# Mutating a nanobody against a hemerythrin-like protein

The target was a hemerythrin-like domain-containing protein from Fibrobacter sp.

Target sequence: MDDVAHYQLGIDEMDVQHQYLFKLFDSLERGTTVSNSTAMKNVLAEIERFLNFHLHAEEYLMRIYEFPGFAVHQSDHENAVTKFLQFLDDFDAGRLNPAALRIFLTGWLMEHSRQSDSLYAVYIKKKREEVFNSAVS

Starting nanobody, numbered sequentially along the chain: EVQLVESGGGLVQAGESLRLSCAASGSLSNVIFEGWYRQPPGKQREGVAAIFPFDKKHYAESVKGRFAISKANAKNTVYLQMNSLRPEDTAVYYCKVLTPSGAYWGQGTQVTVSS

Modelled complex:
Amino acid sequence: MDDVAHYQLGIDEMDVQHQYLFKLFDSLERGTTVSNSTAMKNVLAEIERFLNFHLHAEEYLMRIYEFPGFAVHQSDHENAVTKFLQFLDDFDAGRLNPAALRIFLTGWLMEHSRQSDSLYAVYIKKKREEVFNSAVS
Amino acid sequence: EVQLVESGGGLVQAGESLRLSCAASGSLSNVIFEGWYRQPPGKQREGVAAIFPFDKKHYAESVKGRFAISKANAKNTVYLQMNSLRPEDTAVYYCKVLTPSGAYWGQGTQVTVSS
């Protein structure tokens, strides 16, 4: 399935980062189901690095614009990271199920984007218009 | 404290181009946006173009396709490339940087476009 039709926030940089994350998650499906392989370790390391980068970039935007829902949004990020770390523990123990991880990450990012990210996206887009149209102080 | 200095204004004929620069002195952090505003003779100051975090650019409808905003982070400088200038673009152009602590404005640079 070559379907990349994911929810678009309308915040270009975040939409690009979401697309990259979905590609990374798809790479879990292409690998052989071999725990502790070098290839799997490399994919997991890249997912960990870029997921954390992405979540922090979202939180930075929310803080800059003083999004009222930041604390709830950050808690959802923390919960997802905690679950991801459990999959990394499974990898270290030779018990990683890559298909289960792909399903978790893809499903979480799709639902999180639609339900949670959309809220800050609407807020930020409105705020951008407000601050641009203010020609005084 | 941050000071903004605009340059590149002047007198040009309709259809010509100008490039405005806005150099920031001092440290900038947590910038909400960097942008250009203009005040035409006898009119209120109006927004022209802005860059928001992650290089999101916005333009007033009257300048879309003719003006381009950009920045050089290493130089703390924001540019406005103004092409296909019209007499209606005549104004004092101001640089603005907005942070959570407040807005900073430059002194303005005059752009005059003769017909």

All structures and effects came from comparing computed predictions, and none was measured.

## The CDR1 and CDR2 loops

Trial 1 gave the binder Phe33→Tyr, and the complex was predicted to be less stable. In CDR1, Phe33 had packed against target Val131, but with tyrosine the binder could not be placed reliably. The added hydroxyl may have suited this nonpolar contact poorly.

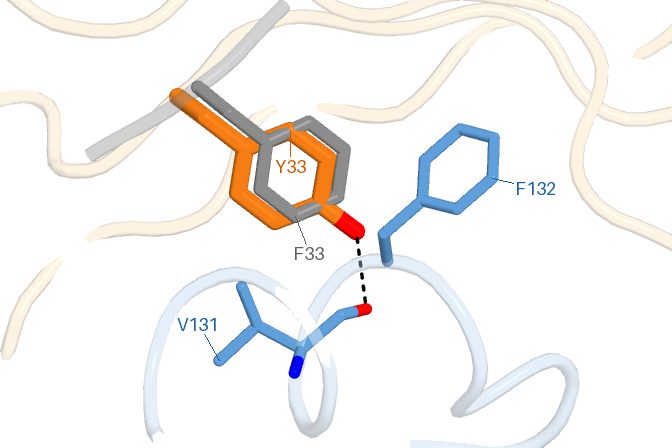
Phe33→Tyr beside target Val131 and Phe132, with the old side chain gray, the new one orange and target residues blue. Only one of the repeated predictions is pictured each time, with dashes for its possible hydrogen bonds; the text counts only contacts that most of the models share.

Trial 2 introduced Phe54→Trp, and predicted affinity worsened. This CDR2 phenylalanine had nestled among target Glu13, Met14, Ala57, Tyr60 and Leu61. The mutant gave no dependable structure, perhaps because the larger indole did not fit there.

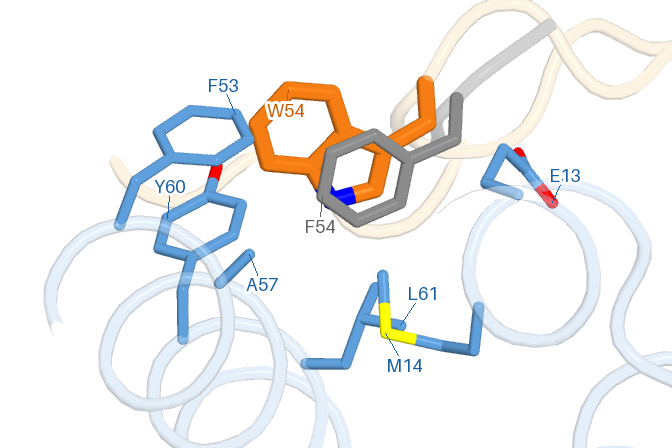
Phe54→Trp among target Glu13, Met14, Ala57, Tyr60 and Leu61.

In trial 3, the expected effect of Pro53→Met was weaker binding. Pro53 had rested on target Leu61 and Tyr65, whereas the mutant's placement was uncertain. Proline restricts the backbone, so a flexible methionine may have loosened CDR2.

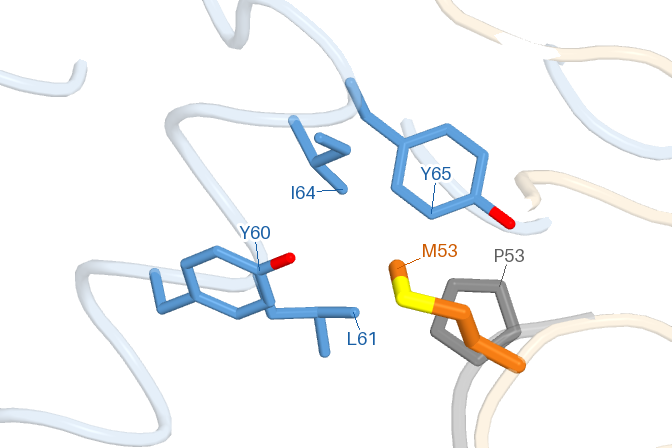
Pro53→Met near target Leu61, Ile64 and Tyr65.

Trial 4, Asn30→Val/Phe33→Asp/Phe52→Met, looked like a large step backward in the prediction. Asn30 had touched target Ile64, Phe33 target Val131, and Phe52 target Arg128 and Val131. No trustworthy arrangement emerged for the mutant. A carboxylate beside valine was a plausible cost, although no single mutation could be blamed.

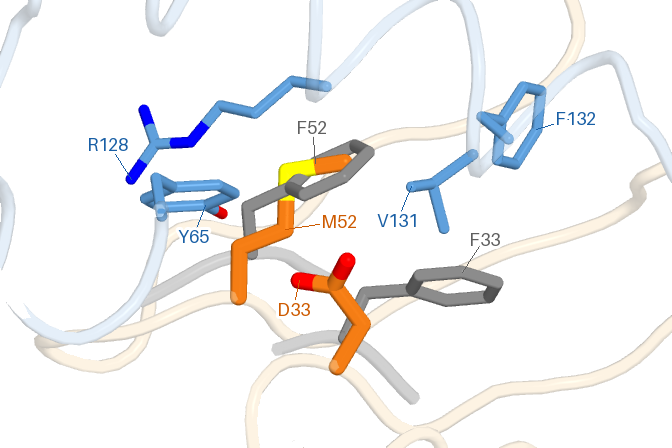
Phe33→Asp/Phe52→Met near target Tyr65, Arg128, Val131 and Phe132.

In trial 5, Phe33→Leu gave a predicted gain in affinity and became the working design. Leucine kept the contact with target Val131, while the binder's framework residue Tyr37 gained packing against target Phe132. Together with the tyrosine result, this suggested that position 33 suited a hydrophobic side chain smaller than an aromatic one.

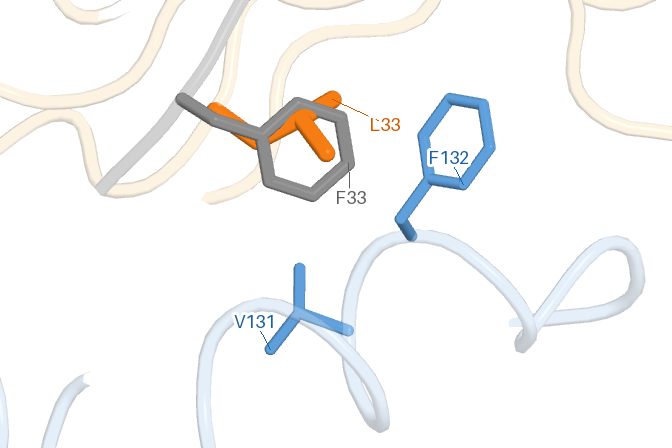
Phe33→Leu beside target Val131 and Phe132.

Trial 6 added Asn30→Asp/His58→Met, and the complex was predicted to be more stable. Both were carried forward. Asp30 lay against target Ile64, as asparagine had. His58 had met only target Phe132, whereas methionine also reached target Arg128 and Glu129. Its flexible chain could plausibly lie along the carbon stems of those charged residues, but neither mutation was tested alone.

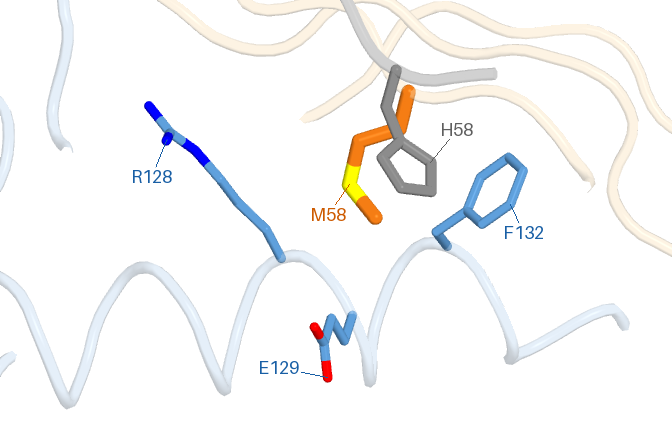
His58→Met beside target Arg128, Glu129 and Phe132.

## The interface rim and the target's C-terminal stretch

Trial 7 introduced Ala103→Val, and predicted affinity stayed about the same. In CDR3, alanine had only grazed the target's terminal Ser137, and valine packed against it. Extra nonpolar contact with a polar chain end apparently offered little, and the working design kept alanine.

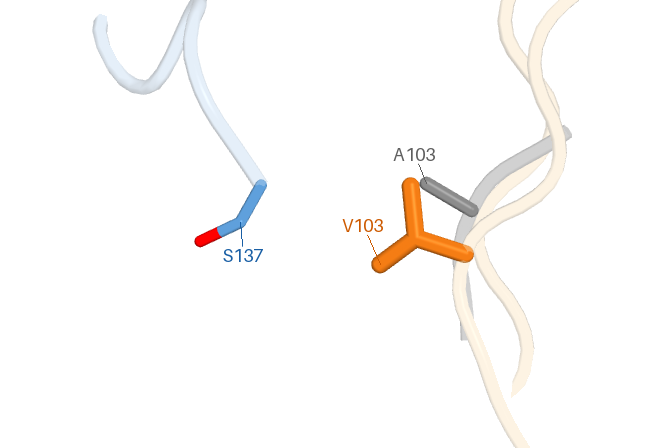
Ala103→Val beside target Ser137.

In trial 8, Val31→Trp was expected to weaken binding. The CDR1 valine had brushed target Ile64, and even tryptophan only skimmed target Tyr60 and Ile64. Binder Ile32 lost its packing on target Ile64, while binder Pro53 traded target Tyr65 for Ile64. The bulk seemed to disturb neighbors without making a firm contact of its own.

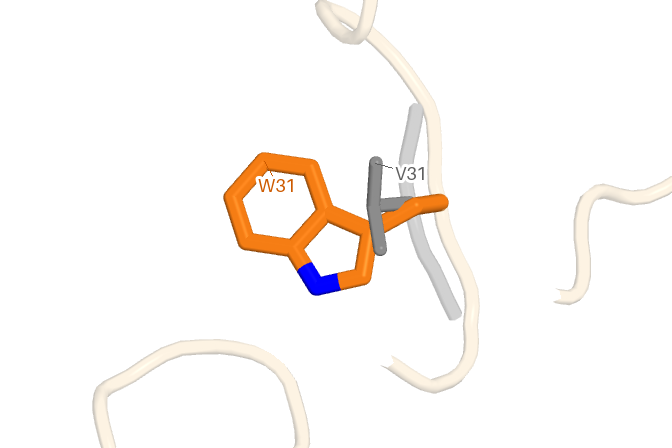
Val31→Trp, with no target residue near enough to be drawn.

Trial 9, Met58→Arg, looked like a setback for modelled binding. Arginine formed a salt bridge with target Glu129 and still touched target Phe132, but gave up methionine's packing on target Arg128 and Glu129. Pairing charges costs them some hydration, and the positive Arg128 lay nearby, so the bridge may not have repaid the lost packing.

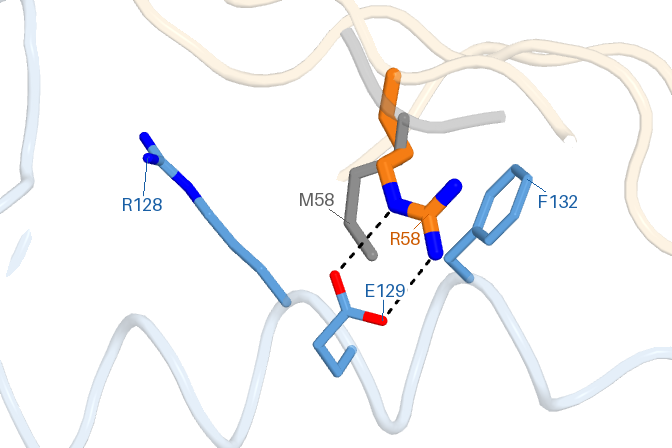
Met58→Arg beside target Arg128, Glu129 and Phe132.

In trial 10, Lys96→Tyr gave a predicted loss of affinity. The CDR3 lysine had hydrogen-bonded to the backbone of target Ser134, whereas tyrosine leaned on target Ala135. Binder Tyr37 lost its hydrogen bond to the backbone of target Val131, and binder Arg45 left target Ala135. New contacts appeared, including a hydrogen bond between binder Asp30 and target Tyr60, but apparently did not offset these losses.

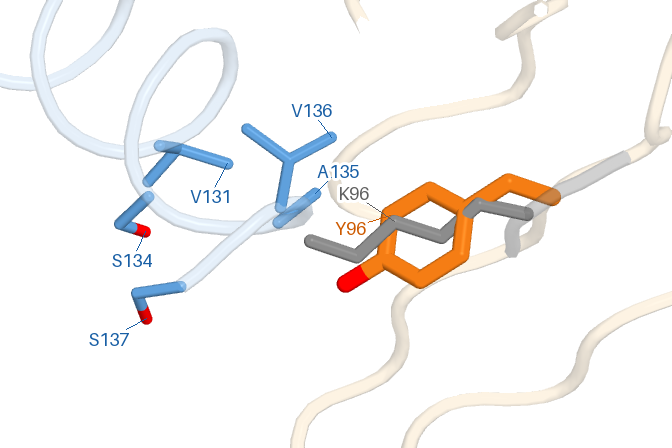
Lys96→Tyr near target Ser134, Ala135, Val136 and Ser137.

## Around target Arg128 and Phe132

With Val31→Phe/Ala50→Ile/Tyr59→Leu in trial 11, the complex was predicted to be far less stable. Position 31 lost its faint touch on target Ile64. In CDR2, position 50 still packed against target Phe132, and position 59 still only brushed it. Binder Met58 lost target Arg128, possibly through crowding by isoleucine, but these modest changes did not explain so large a drop.

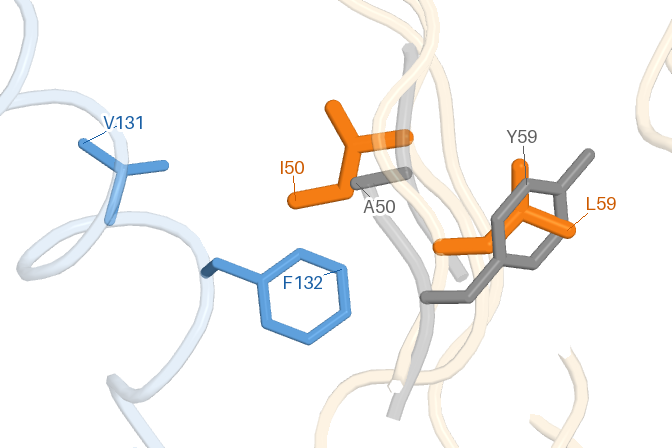
Ala50→Ile/Tyr59→Leu near target Val131 and Phe132.

Trial 12 introduced Phe52→Thr/Tyr59→Trp, and computed affinity fell. Phe52 had spanned target Arg128, Val131 and Phe132, whereas threonine scarcely reached target Tyr65 and Arg128. Position 59 remained at the fringe of target Phe132. Binder Ile32 and Leu33 picked up target Val131 and Phe132, respectively, but losing the broad ring at 52 may have mattered more.

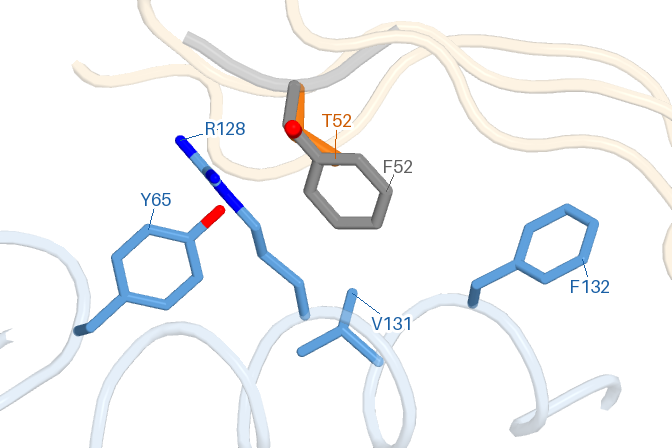
Phe52→Thr among target Tyr65, Arg128, Val131 and Phe132.

In trial 13, the expected effect of Asp55→Gly/Met58→Leu/Ser101→Ala was weaker binding. Positions 55 and 101 made no lasting target contact before or after. Leu58 kept target Phe132 but lost Arg128 and Glu129, and binder Pro53 came off target Tyr65. Branched leucine may have lacked methionine's reach, although glycine could also have loosened CDR2.

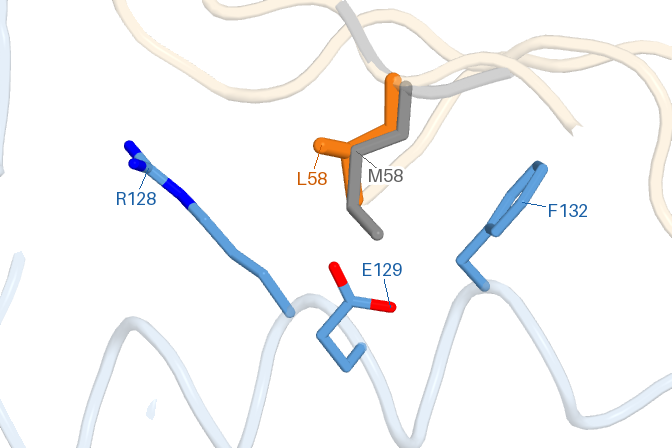
Met58→Leu beside target Arg128, Glu129 and Phe132.

## CDR3 and the patch around target Val131

Trial 14, Lys56→His/Pro100→Thr/Gly102→Ala, looked like an improvement in predicted binding, and all three mutations entered the working design. His56 packed against target Arg128, as lysine had; the lysine's original salt bridge to target Asp12 was already absent. In CDR3, Thr100 reached target Ile64 where proline had made no consistent contact, while position 102 still made none. Threonine's new packing offered a possible explanation, but its contribution was not isolated.

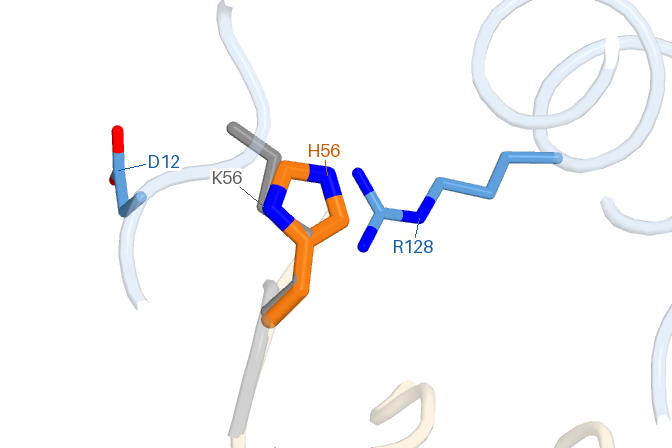
Lys56→His near target Asp12 and Arg128.

In trial 15, Tyr59→Asp/Lys96→Glu gave a large predicted loss of affinity. Lys96 had been donating hydrogen bonds to the backbone of target Ser134 and Ser137. Glutamate, whose carboxylate cannot do this, held no stable contact. Binder Tyr37 lost its packing on target Phe132 and Ala135, and binder Arg45 also lost Ala135. Position 59 still only grazed target Phe132, so the charge reversal at 96 seemed the likelier cause.

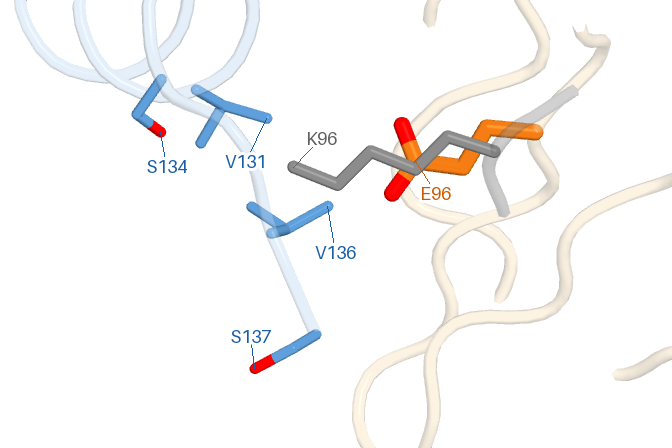
Lys96→Glu near target Val131, Ser134, Val136 and Ser137.

When the binder acquired Leu33→Ser/Phe52→Ile in trial 16, the modelled complex was far less stable. Both original side chains had pressed against target Val131. Serine hardly reached it, and isoleucine retained only target Tyr65 and Arg128. Binder Ile32 gained target Val131, while binder Pro53 exchanged packing on target Tyr65 for a backbone hydrogen bond to target Arg128. These adjustments apparently could not replace the hydrophobic cover on Val131.

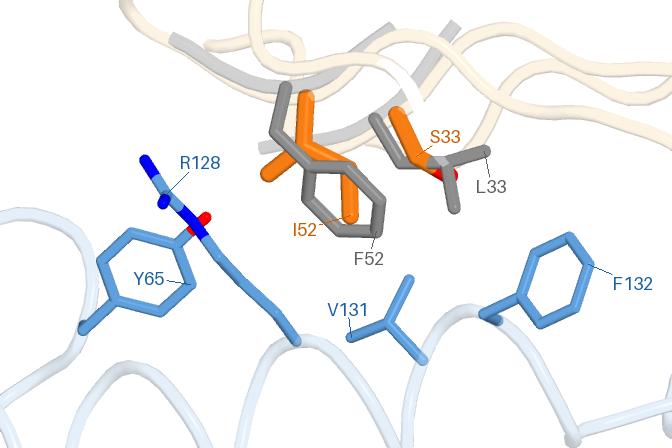
Leu33→Ser/Phe52→Ile among target Tyr65, Arg128, Val131 and Phe132.

Trial 17 introduced Phe52→Trp/Lys96→Val, and predicted affinity worsened. Tryptophan preserved the contacts with target Tyr65, Arg128 and Val131, but valine could not make lysine's hydrogen bonds to target Ser134 and Ser137. Binder Leu33, Tyr37 and Arg45 lost their packing on target Val131, Phe132 and Ala135, respectively. Every replacement of Lys96 had coincided with that Arg45 loss, which pointed toward position 96 without clearing the tryptophan.

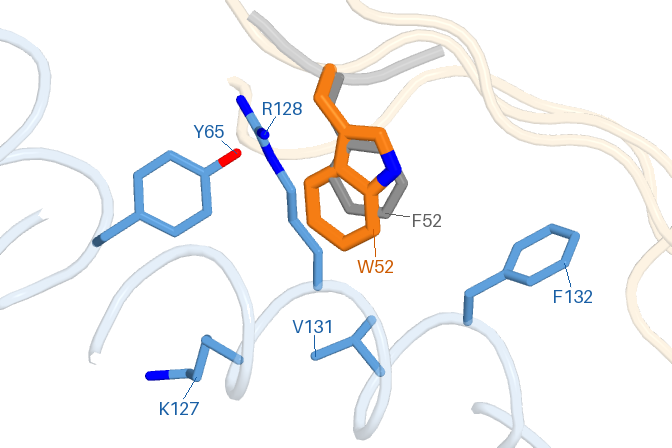
Phe52→Trp among target Tyr65, Arg128, Val131 and Phe132.

## The interface as a whole

The best design was the working design from trial 14, carrying Asn30→Asp/Phe33→Leu/Lys56→His/His58→Met/Pro100→Thr/Gly102→Ala. It was predicted to bind far better than the starting nanobody, with a confidently modelled interface.

Final sequence: EVQLVESGGGLVQAGESLRLSCAASGSLSDVILEGWYRQPPGKQREGVAAIFPFDHKMYAESVKGRFAISKANAKNTVYLQMNSLRPEDTAVYYCKVLTTSAAYWGQGTQVTVSS

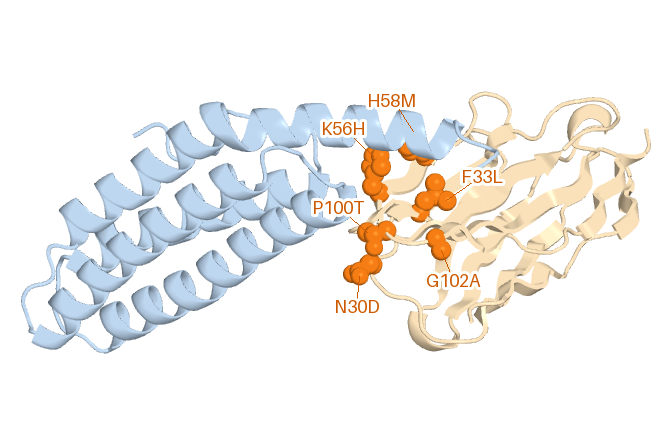
The final complex, with the target pale blue, the binder pale orange and the mutated side chains as orange spheres.

The predictions favored close hydrophobic packing around target Val131 and Phe132, supplied by binder Leu33, Ala50, Phe52 and Leu98. Position 33 preferred leucine to either aromatic tried, and position 58 suited a long, uncharged methionine that also reached target Arg128 and Glu129. On the neighboring helical surface, the predictions favored keeping binder Pro53 against target Tyr65 and binder Phe54 among target Glu13, Met14, Ala57 and Leu61. The binder's Asp30, His56, Thr100 and Ala102 were supported only in combinations.

Along the target's C-terminal stretch, the favored design used hydrogen-bond donors, binder Tyr37 and Lys96, to hold the backbone, with binder Arg45 and Trp105 against target Ala135. The predictions argued against replacing Lys96, putting tryptophan at binder positions 31 or 54, or trading Met58's packing for a salt bridge. Largely through combined mutations, they also disfavored polar side chains at 33 and smaller ones at 52.